User: A glutamate on a helix of TusB, a sulfurtransferase complex subunit from Halopseudomonas xinjiangensis, meets both an arginine and a phenylalanine of my antibody Fv. How does the rest of the interface look?

Target: MSKHPDGTPAVLHLLRHAPLEGAAFGHCLRTLGAAHGVVLIEDAVYALNPGTSIYVSLAQLPATVSLYALDTDMIGRGVSLALPARITVIGYAELVQLCVEYDKVLSW

Starting design: VH: EVQLVESGGGLIQPGGSLRLSCAASGLDLSFYDVHWVRQAPGKGLEWVSVLDRRGNTYYADSVKGRFTISRNNSKNTLYLQMNSLRAEDTAIYYCARQFRPSRLSWGQGTLVTVSS VL: DIQMTQSPSSVSASVGDRVTITCRASQGIDEFLAWYQQKPGKAPQLLIYAASVLKSGVPPRFSGSGSGTDFTLTITSLQPEDFASYYCQQSYDYTPVTFGGGTKVEIK

Structure prediction before any mutation:
Amino acid sequence: MSKHPDGTPAVLHLLRHAPLEGAAFGHCLRTLGAAHGVVLIEDAVYALNPGTSIYVSLAQLPATVSLYALDTDMIGRGVSLALPARITVIGYAELVQLCVEYDKVLSW
Amino acid sequence: EVQLVESGGGLIQPGGSLRLSCAASGLDLSFYDVHWVRQAPGKGLEWVSVLDRRGNTYYADSVKGRFTISRNNSKNTLYLQMNSLRAEDTAIYYCARQFRPSRLSWGQGTLVTVSS
Amino acid sequence: DIQMTQSPSSVSASVGDRVTITCRASQGIDEFLAWYQQKPGKAPQLLIYAASVLKSGVPPRFSGSGSGTDFTLTITSLQPEDFASYYCQQSYDYTPVTFGGGTKVEIK
């Protein structure tokens, strides 16, 4: 196997702010590559409320983008755990493992 | 640093039983869908079974009713209990963990030979 | 189950040749397709995931393309270490994941 680096890094994006609180949410979604991951933590979990334009935007991401949401942040904010199958509810231990599994982690 | 190490293969007579183990390090198996995939000598890859991260189990038709996939979380180890073995079960058995969207990470395999 | 049809079953080629391997799914699988290389006596090794994303460390002579049902792996300048078997694998439906029948790339 050649020793030259030649793959595109897989990036895990941590979104912390509510979707309409500023530009970070939209900017992150516009920078996603194939096979990137997005974790909704803190106020970003409000994006999971159905019937909003941002919820529709999440559903329209390429199918290979992995979507996660932190269970404790959802519970603490009263966000329903009845989510579409493409969104994976995770705990803190799994979040730590995801951060290890991706090539890079970006926080927004 | 992620490793999956299969063990428990060997020579067994038809009708016999064998339990394969897959010990994981560098990850917690309970966070992933974990698979057994086999490869008969000189043949292609054949899916055998999965234990998904929710705890559900699924099997190929060729092994259903004879094989049981399970996991011991405290040992971070996946198992395949194989009963009523047949000659066509002869293969290298790989443990593979699935990382989304479409990535399998494989162990090195353990050989099972079912022969009279 | 999603059937994966891979062709050709074998190809004889020389160092420097361009090799193309195709894989067709029996239904749409978006970009949930991976390519593996397997050398005799070794476990399969991931080359490409999400149809087109090279795994880190894989040389750029490997490329993947396709979406939906038709996928291609291309080796643009075959090297001695590339003589191996290649498999496609879908993970759109993981119960089961399914594999193509394989392609053996042999020295002419």
């Amino acid at each position: 196997m050649s020793k030259h680096p030649d793959g595109t890094p897989a990036v895990l994006h941590l979104l912390r702010h509510a979707p309409l609180e500023g530009a970070a949410f939209g900017h992150c979604l516009r920078t996603l590559g194939a096979a990137h991951g997005v974790v909704l933590i803190e106020d970003a979990v409000y994006a999971l409320n159905p019937g909003t334009s941002i919820y529709v935007s999440l559903a329209q991401l390429p199918a290979t983008v992995s979507l996660y949401a932190l269970d404790t942040d959802m519970i603490g904010r009263g966000v329903s755990l009845a989510l579409p199958a493409r969104i994976t509810v995770i705990g803190y231990a799994e979040l730590v493992q995801l951060c290890v599994e991706y090539d890079k982690v970006l926080s927004w | 640093e992620v490793q999956l190490v299969e063990s428990g293969g060997g020579l067994i007579q038809p009708g016999g039983s064998l339990r394969l183990s897959c010990a994981a390090s560098g990850l917690d198996l309970s966070f992933y869908d974990v698979h057994w995939v086999r490869q008969a000598p000189g043949k292609g890859l054949e899916w055998v079974s999965v234990l998904d991260r929710r705890g559900n189990t699924y099997y190929a038709d060729s092994v259903k009713g004879r094989f049981t996939i399970s996991r011991n979380n405290s040992k971070n180890t996946l198992y395949l209990q194989m009963n009523s073995l047949r000659a066509e079960d002869t293969a290298i058995y790989y443990c593979a963990r699935q990382f989304r969207p479409s990535r399998l990470s494989w162990g090195q395999g353990t050989l099972v030979t079912v022969s009279s | 189950d999603i059937q994966m049809t891979q062709s050709p079953s074998s190809v004889s080629a020389s160092v420097g040749d361009r090799v193309t391997i195709t894989c067709r799914a029996s239904q749409g699988i978006d970009e949930f397709l991976a390519w593996y290389q397997q050398k005799p006596g070794k476990a399969p090794q991931l080359l490409i995931y999400a149809a087109s994303v090279l795994k880190s460390g894989v040389p750029p002579r490997f490329s993947g393309s396709g979406s939906g049902t038709d996928f291609t792996l291309t080796i643009t300048s075959l090297q001695p270490e590339d003589f191996a078997s290649y498999y496609c694998q879908q993970s759109y439906d993981y119960t089961p994941v399914t594999f193509g029948g394989g392609t053996k790339v042999e020295i002419k």

Expert: All structures and binding changes here come from computation rather than experiment. Numbering is sequential along each chain.

That glutamate, target Glu101, forms a salt bridge with heavy-chain Arg97 and, with target Leu98 and Tyr102, cradles heavy-chain Phe99. Heavy-chain Phe31 and Tyr32 lie along the helix, and heavy-chain Arg53 pairs with target Glu94. The light chain covers target Ala35, Ala63 and Thr64. This design is our initial template, the running best on which each candidate is built.

User: What happens with heavy-chain L27F and light-chain V53P?

Expert: Predicted affinity falls sharply. In the template, heavy-chain Leu27 grazes target Gln97 and Glu101, and light-chain Val53 skims target Thr8, Ala34 and Ala35. The candidate cannot be placed reliably. Proline may distort CDR-L2, or phenylalanine may crowd CDR-H1, but their effects cannot be separated.

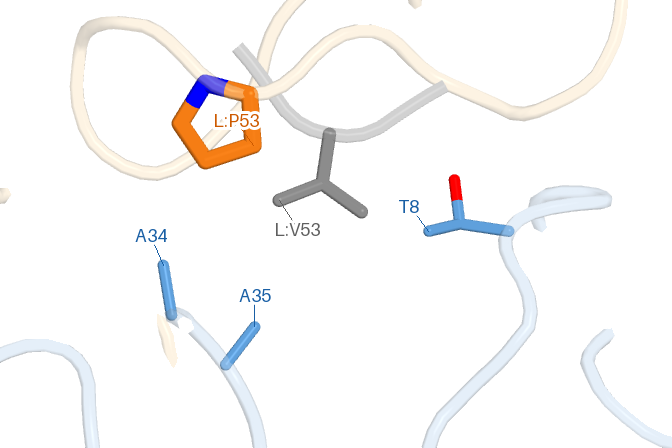
Light-chain V53P, with the old side chain gray, the new one orange, and target Thr8, Ala34 and Ala35 blue. These views use one predicted model apiece and draw its polar contacts as dashes; a bond that most other predictions lack is treated as absent in the text.

User: What about heavy-chain P101N with light-chain S56K?

Expert: The pair is computed to be favorable and becomes the template. In CDR-H3, Pro101 rested against target Ala35 and Thr64, whereas Asn101 has no lasting partner. In CDR-L2, Ser56 brushed target Gly7, while Lys56 reaches target Asp103. Light-chain Pro60 also meets target Pro5. A positive charge near aspartate plausibly helps, though either substitution could be responsible.

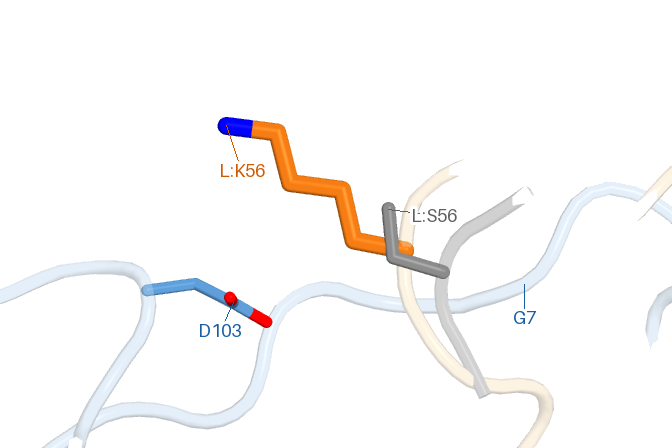
Light-chain S56K beside target Gly7 and Asp103.

User: And heavy-chain R100P?

Expert: It is expected to reduce affinity greatly. Arg100 in CDR-H3 donated a hydrogen bond to target Thr88, and with proline no dependable binding arrangement emerges. Proline cannot supply that bond and may also force the loop out of shape.

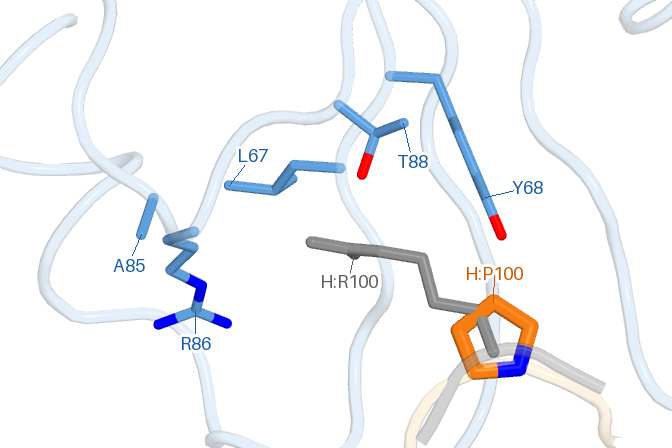
Heavy-chain R100P laid onto the template's pose, near target Tyr68, Arg86 and Thr88.

User: How does light-chain V53E fare?

Expert: This substitution is computed to be strongly unfavorable. Val53 sits against target Ala34 in the current template, and the glutamate candidate finds no convincing position. This small nonpolar patch probably accommodates a charge poorly.

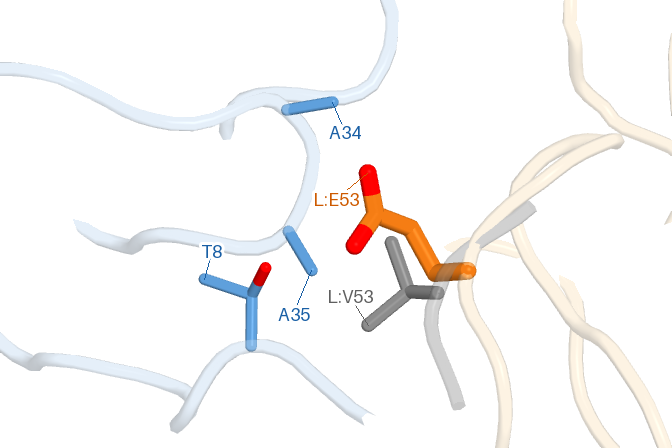
Light-chain V53E with target Thr8, Ala34 and Ala35.

User: What does heavy-chain F99A do?

Expert: Predicted affinity falls. The CDR-H3 ring lay against target Leu98, Glu101 and Tyr102, while alanine only just reaches Glu101. Light-chain Val53 and Pro60 also lose their respective contacts with target Ala34 and Pro5. The ring seems to fill space that a methyl group cannot.

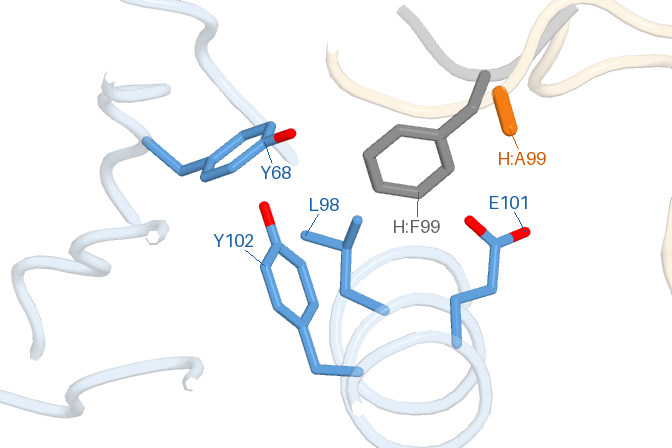
Heavy-chain F99A among target Tyr68, Leu98, Glu101 and Tyr102.

User: Suppose we combine heavy-chain L27H and light-chain Y49V?

Expert: Together they are expected to reduce affinity severely. Heavy-chain Leu27 lightly touched target Gln97 and Glu101, and light-chain framework Tyr49 covered target Ala35. The candidate's placement is too uncertain to describe. Valine may be too short to replace tyrosine, but the more polar histidine could also matter.

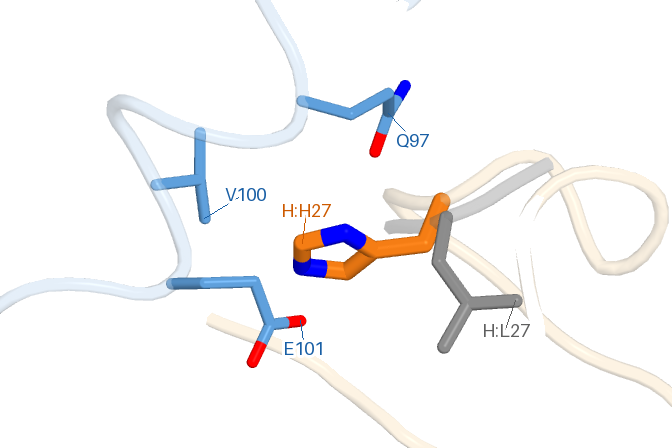
Heavy-chain L27H near target Gln97, Val100 and Glu101.

User: What about heavy-chain F31W?

Expert: It is computed to be unfavorable. Tryptophan in CDR-H1 meets target Ala93, Glu94 and Gln97, just as phenylalanine did. However, heavy-chain Tyr32 leaves target Gln97, and light-chain Val53 leaves target Ala34. The larger ring may disturb how the rest of the antibody sits.

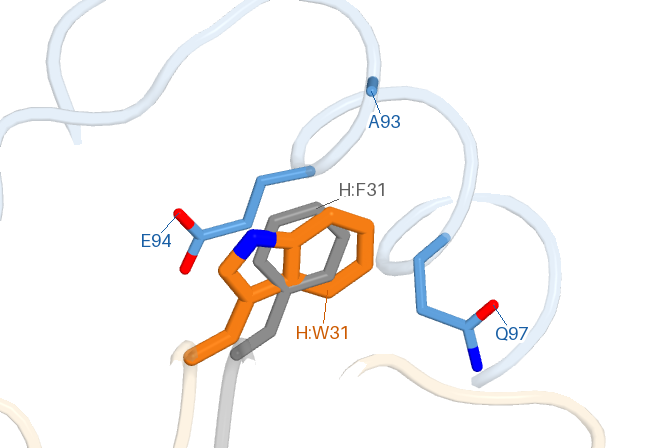
Heavy-chain F31W against target Ala93, Glu94 and Gln97.

User: And heavy-chain L27V with heavy-chain F31V?

Expert: Predicted affinity falls steeply, and no trustworthy complex results. Both CDR-H1 side chains shrink: Leu27 at the fringe of target Gln97 and Glu101, and Phe31 over target Ala93, Glu94 and Gln97. Reduced coverage of the helix is a reasonable explanation, without singling out either substitution.

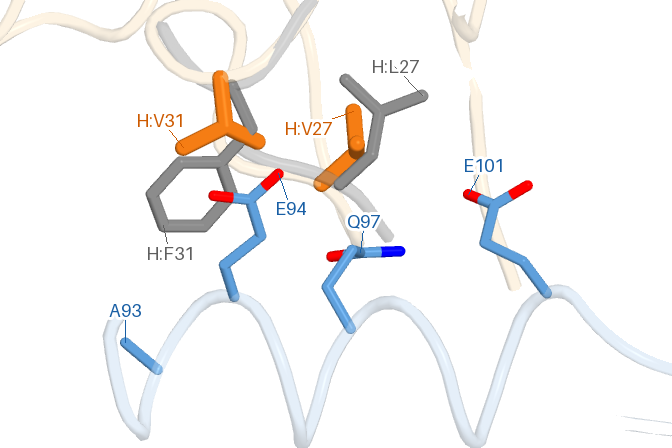
Heavy-chain F31V and L27V laid onto the template's pose, with target Ala93, Glu94, Gln97 and Glu101.

User: How about heavy-chain Y32T?

Expert: That is expected to reduce affinity. Tyr32 in CDR-H1 leaned on target Gln97 and hydrogen-bonded to target Glu101. Threonine keeps neither contact, probably for lack of reach. The antibody shifts, separating heavy-chain Gly26 and Phe31 from target Gln97, and heavy-chain Phe99 from target Tyr102.

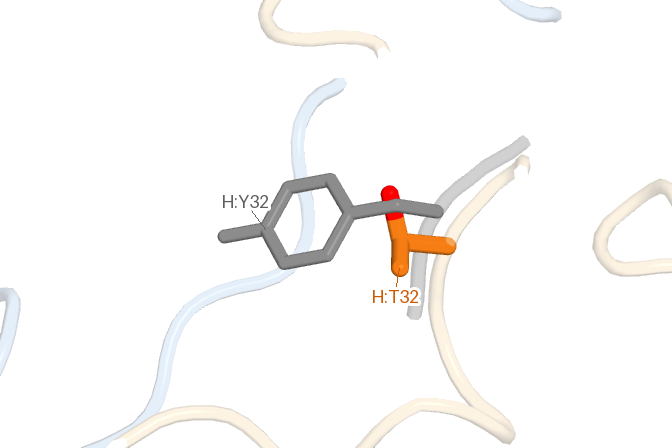
Heavy-chain Y32T, with the template laid onto the new pose and no target residue close enough to draw.

User: What follows from heavy-chain R103F and L104M?

Expert: Predicted affinity rises, and both enter the template. Neither CDR-H3 position touches the target consistently, before or after. Elsewhere, heavy-chain Arg100 gains contact with target Tyr102 and light-chain Lys56 forms a salt bridge with target Asp103, while light-chain Pro60 leaves target Pro5. The effect may be indirect, through loop shape.

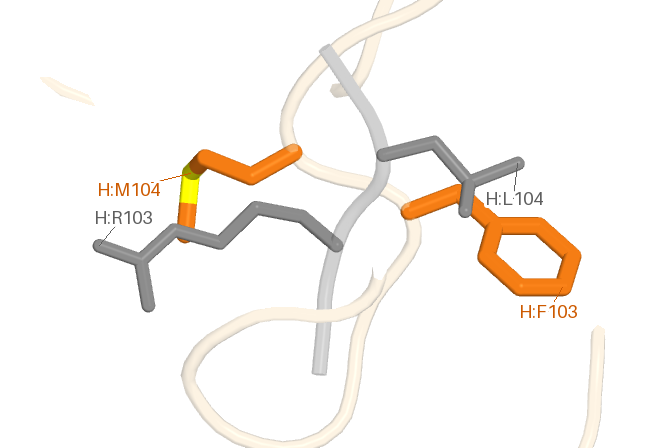
Heavy-chain R103F and L104M, with no target residue near enough to show.

User: What about heavy-chain D28N and R97S?

Expert: This candidate is computed to be highly unfavorable and has no reliable placement. Asp28 in CDR-H1 had no stable target partner, but Arg97 in CDR-H3 paired with target Glu101. Losing that salt bridge is the likelier cause, although the pair does not isolate it.

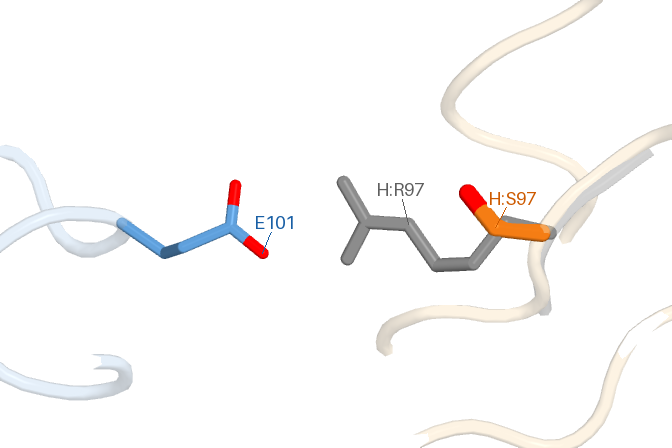
Heavy-chain R97S laid onto the template's pose, beside target Glu101.

User: And light-chain F32L?

Expert: It is expected to enhance affinity and joins the template. Leucine in CDR-L1 keeps phenylalanine's contacts with target Ala63 and Thr64. Heavy-chain Arg53 gains a hydrogen bond to the backbone of target Val89, while heavy-chain Tyr32 loses contact with target Gln97. A smaller hydrophobic side chain may let the antibody settle differently against this loop.

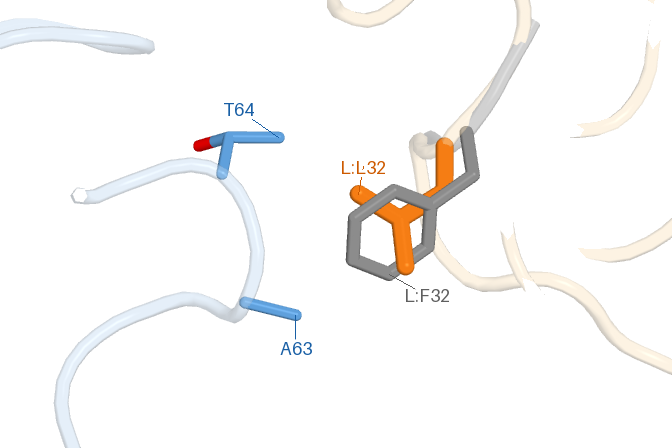
Light-chain F32L beside target Ala63 and Thr64.

User: What does heavy-chain F31L do?

Expert: Predicted affinity falls a long way. Phenylalanine spanned target Ala93, Glu94 and Gln97, but leucine retains only Glu94, and heavy-chain Arg53 slips off target Thr88. Taken with the tryptophan result, this suggests the helix suits a flat ring of phenylalanine's size.

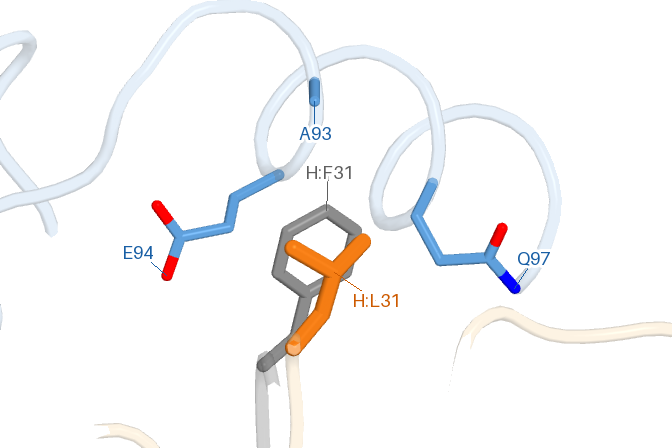
Heavy-chain F31L with target Ala93, Glu94 and Gln97.

User: How do heavy-chain F31R and R53K fare together?

Expert: They are computed to be very unfavorable. Heavy-chain Arg31 abandons the helix for a salt bridge with target Asp71 and a hydrogen bond to the target Val89 backbone. In CDR-H2, Lys53 hydrogen-bonds to target Thr88 and the Ala85 backbone, giving up arginine's links to target Glu94 and Val89. The antibody moves, gaining some contacts but breaking those of heavy-chain Tyr32 with target Glu101 and heavy-chain Phe99 with target Tyr102. The new polar bonds apparently fail to compensate.

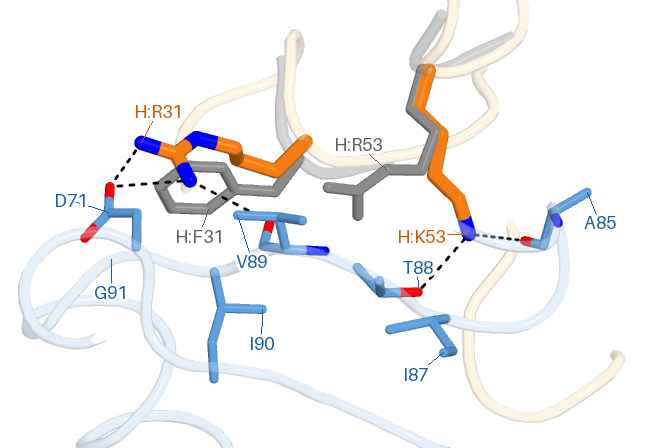
Heavy-chain F31R and R53K, with the template laid onto the new pose, near target Asp71, Ala85, Thr88 and Val89.

User: And heavy-chain R100E?

Expert: Predicted affinity falls. Arginine rested on target Tyr102. Glutamate keeps that contact, touches target Ala35 and hydrogen-bonds to target Ser66 and Tyr102, while heavy-chain Tyr32 regains target Gln97. These contacts do not explain the decline, though a negative charge near target Glu101 might be costly.

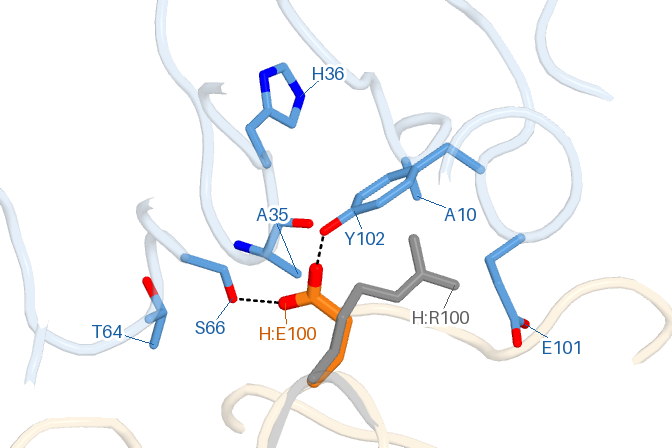
Heavy-chain R100E among target Ala35, Ser66, Glu101 and Tyr102.

User: Which design comes out best, and what does this target want?

Expert: The best carries heavy-chain P101N, R103F and L104M with light-chain F32L and S56K. Its predicted binding is far better than the starting design's, and its interface is modelled with confidence.

Final design: VH: EVQLVESGGGLIQPGGSLRLSCAASGLDLSFYDVHWVRQAPGKGLEWVSVLDRRGNTYYADSVKGRFTISRNNSKNTLYLQMNSLRAEDTAIYYCARQFRNSFMSWGQGTLVTVSS VL: DIQMTQSPSSVSASVGDRVTITCRASQGIDELLAWYQQKPGKAPQLLIYAASVLKKGVPPRFSGSGSGTDFTLTITSLQPEDFASYYCQQSYDYTPVTFGGGTKVEIK

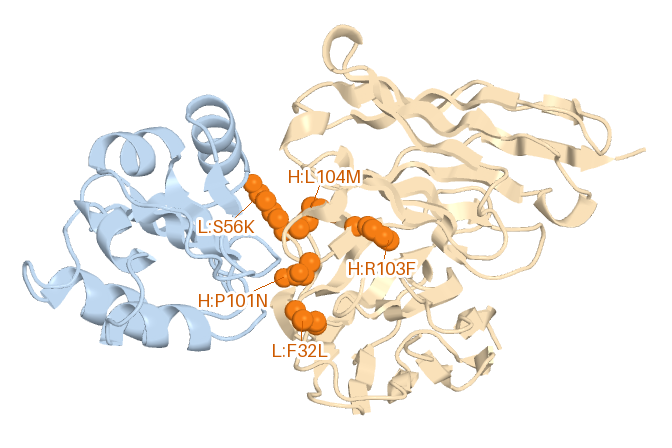
The whole final complex, with the target pale blue, the binder pale orange and side chains that differ from the start as orange spheres.

The predictions favor aromatic rings and positive charges along the target's acidic helix. Heavy-chain Phe31 covers target Ala93, Glu94 and Gln97, and heavy-chain Phe99 covers target Leu98, Glu101 and Tyr102. Heavy-chain Arg53 pairs with target Glu94, while heavy-chain Arg97 and Tyr32 engage target Glu101. Beside target Tyr102, heavy-chain Arg100 is preferred to proline or glutamate.

On the light chain, they favor hydrophobic contact with the target's loops: Leu32 on target Ala63 and Thr64, Tyr49 on target Ala35, and Val53 on target Thr8 and Ala34. Light-chain Leu54, Gly57 and Val58 add backbone hydrogen bonds to target Asp6 through Thr8. Light-chain Lys56 is retained, although its salt bridge does not persist in the final model.

They argue against resizing heavy-chain Phe31, shortening heavy-chain Tyr32 or Phe99, placing glutamate at light-chain position 53 and, less certainly, replacing the salt-bridging arginines. Extra contacts alone do not ensure higher predicted affinity.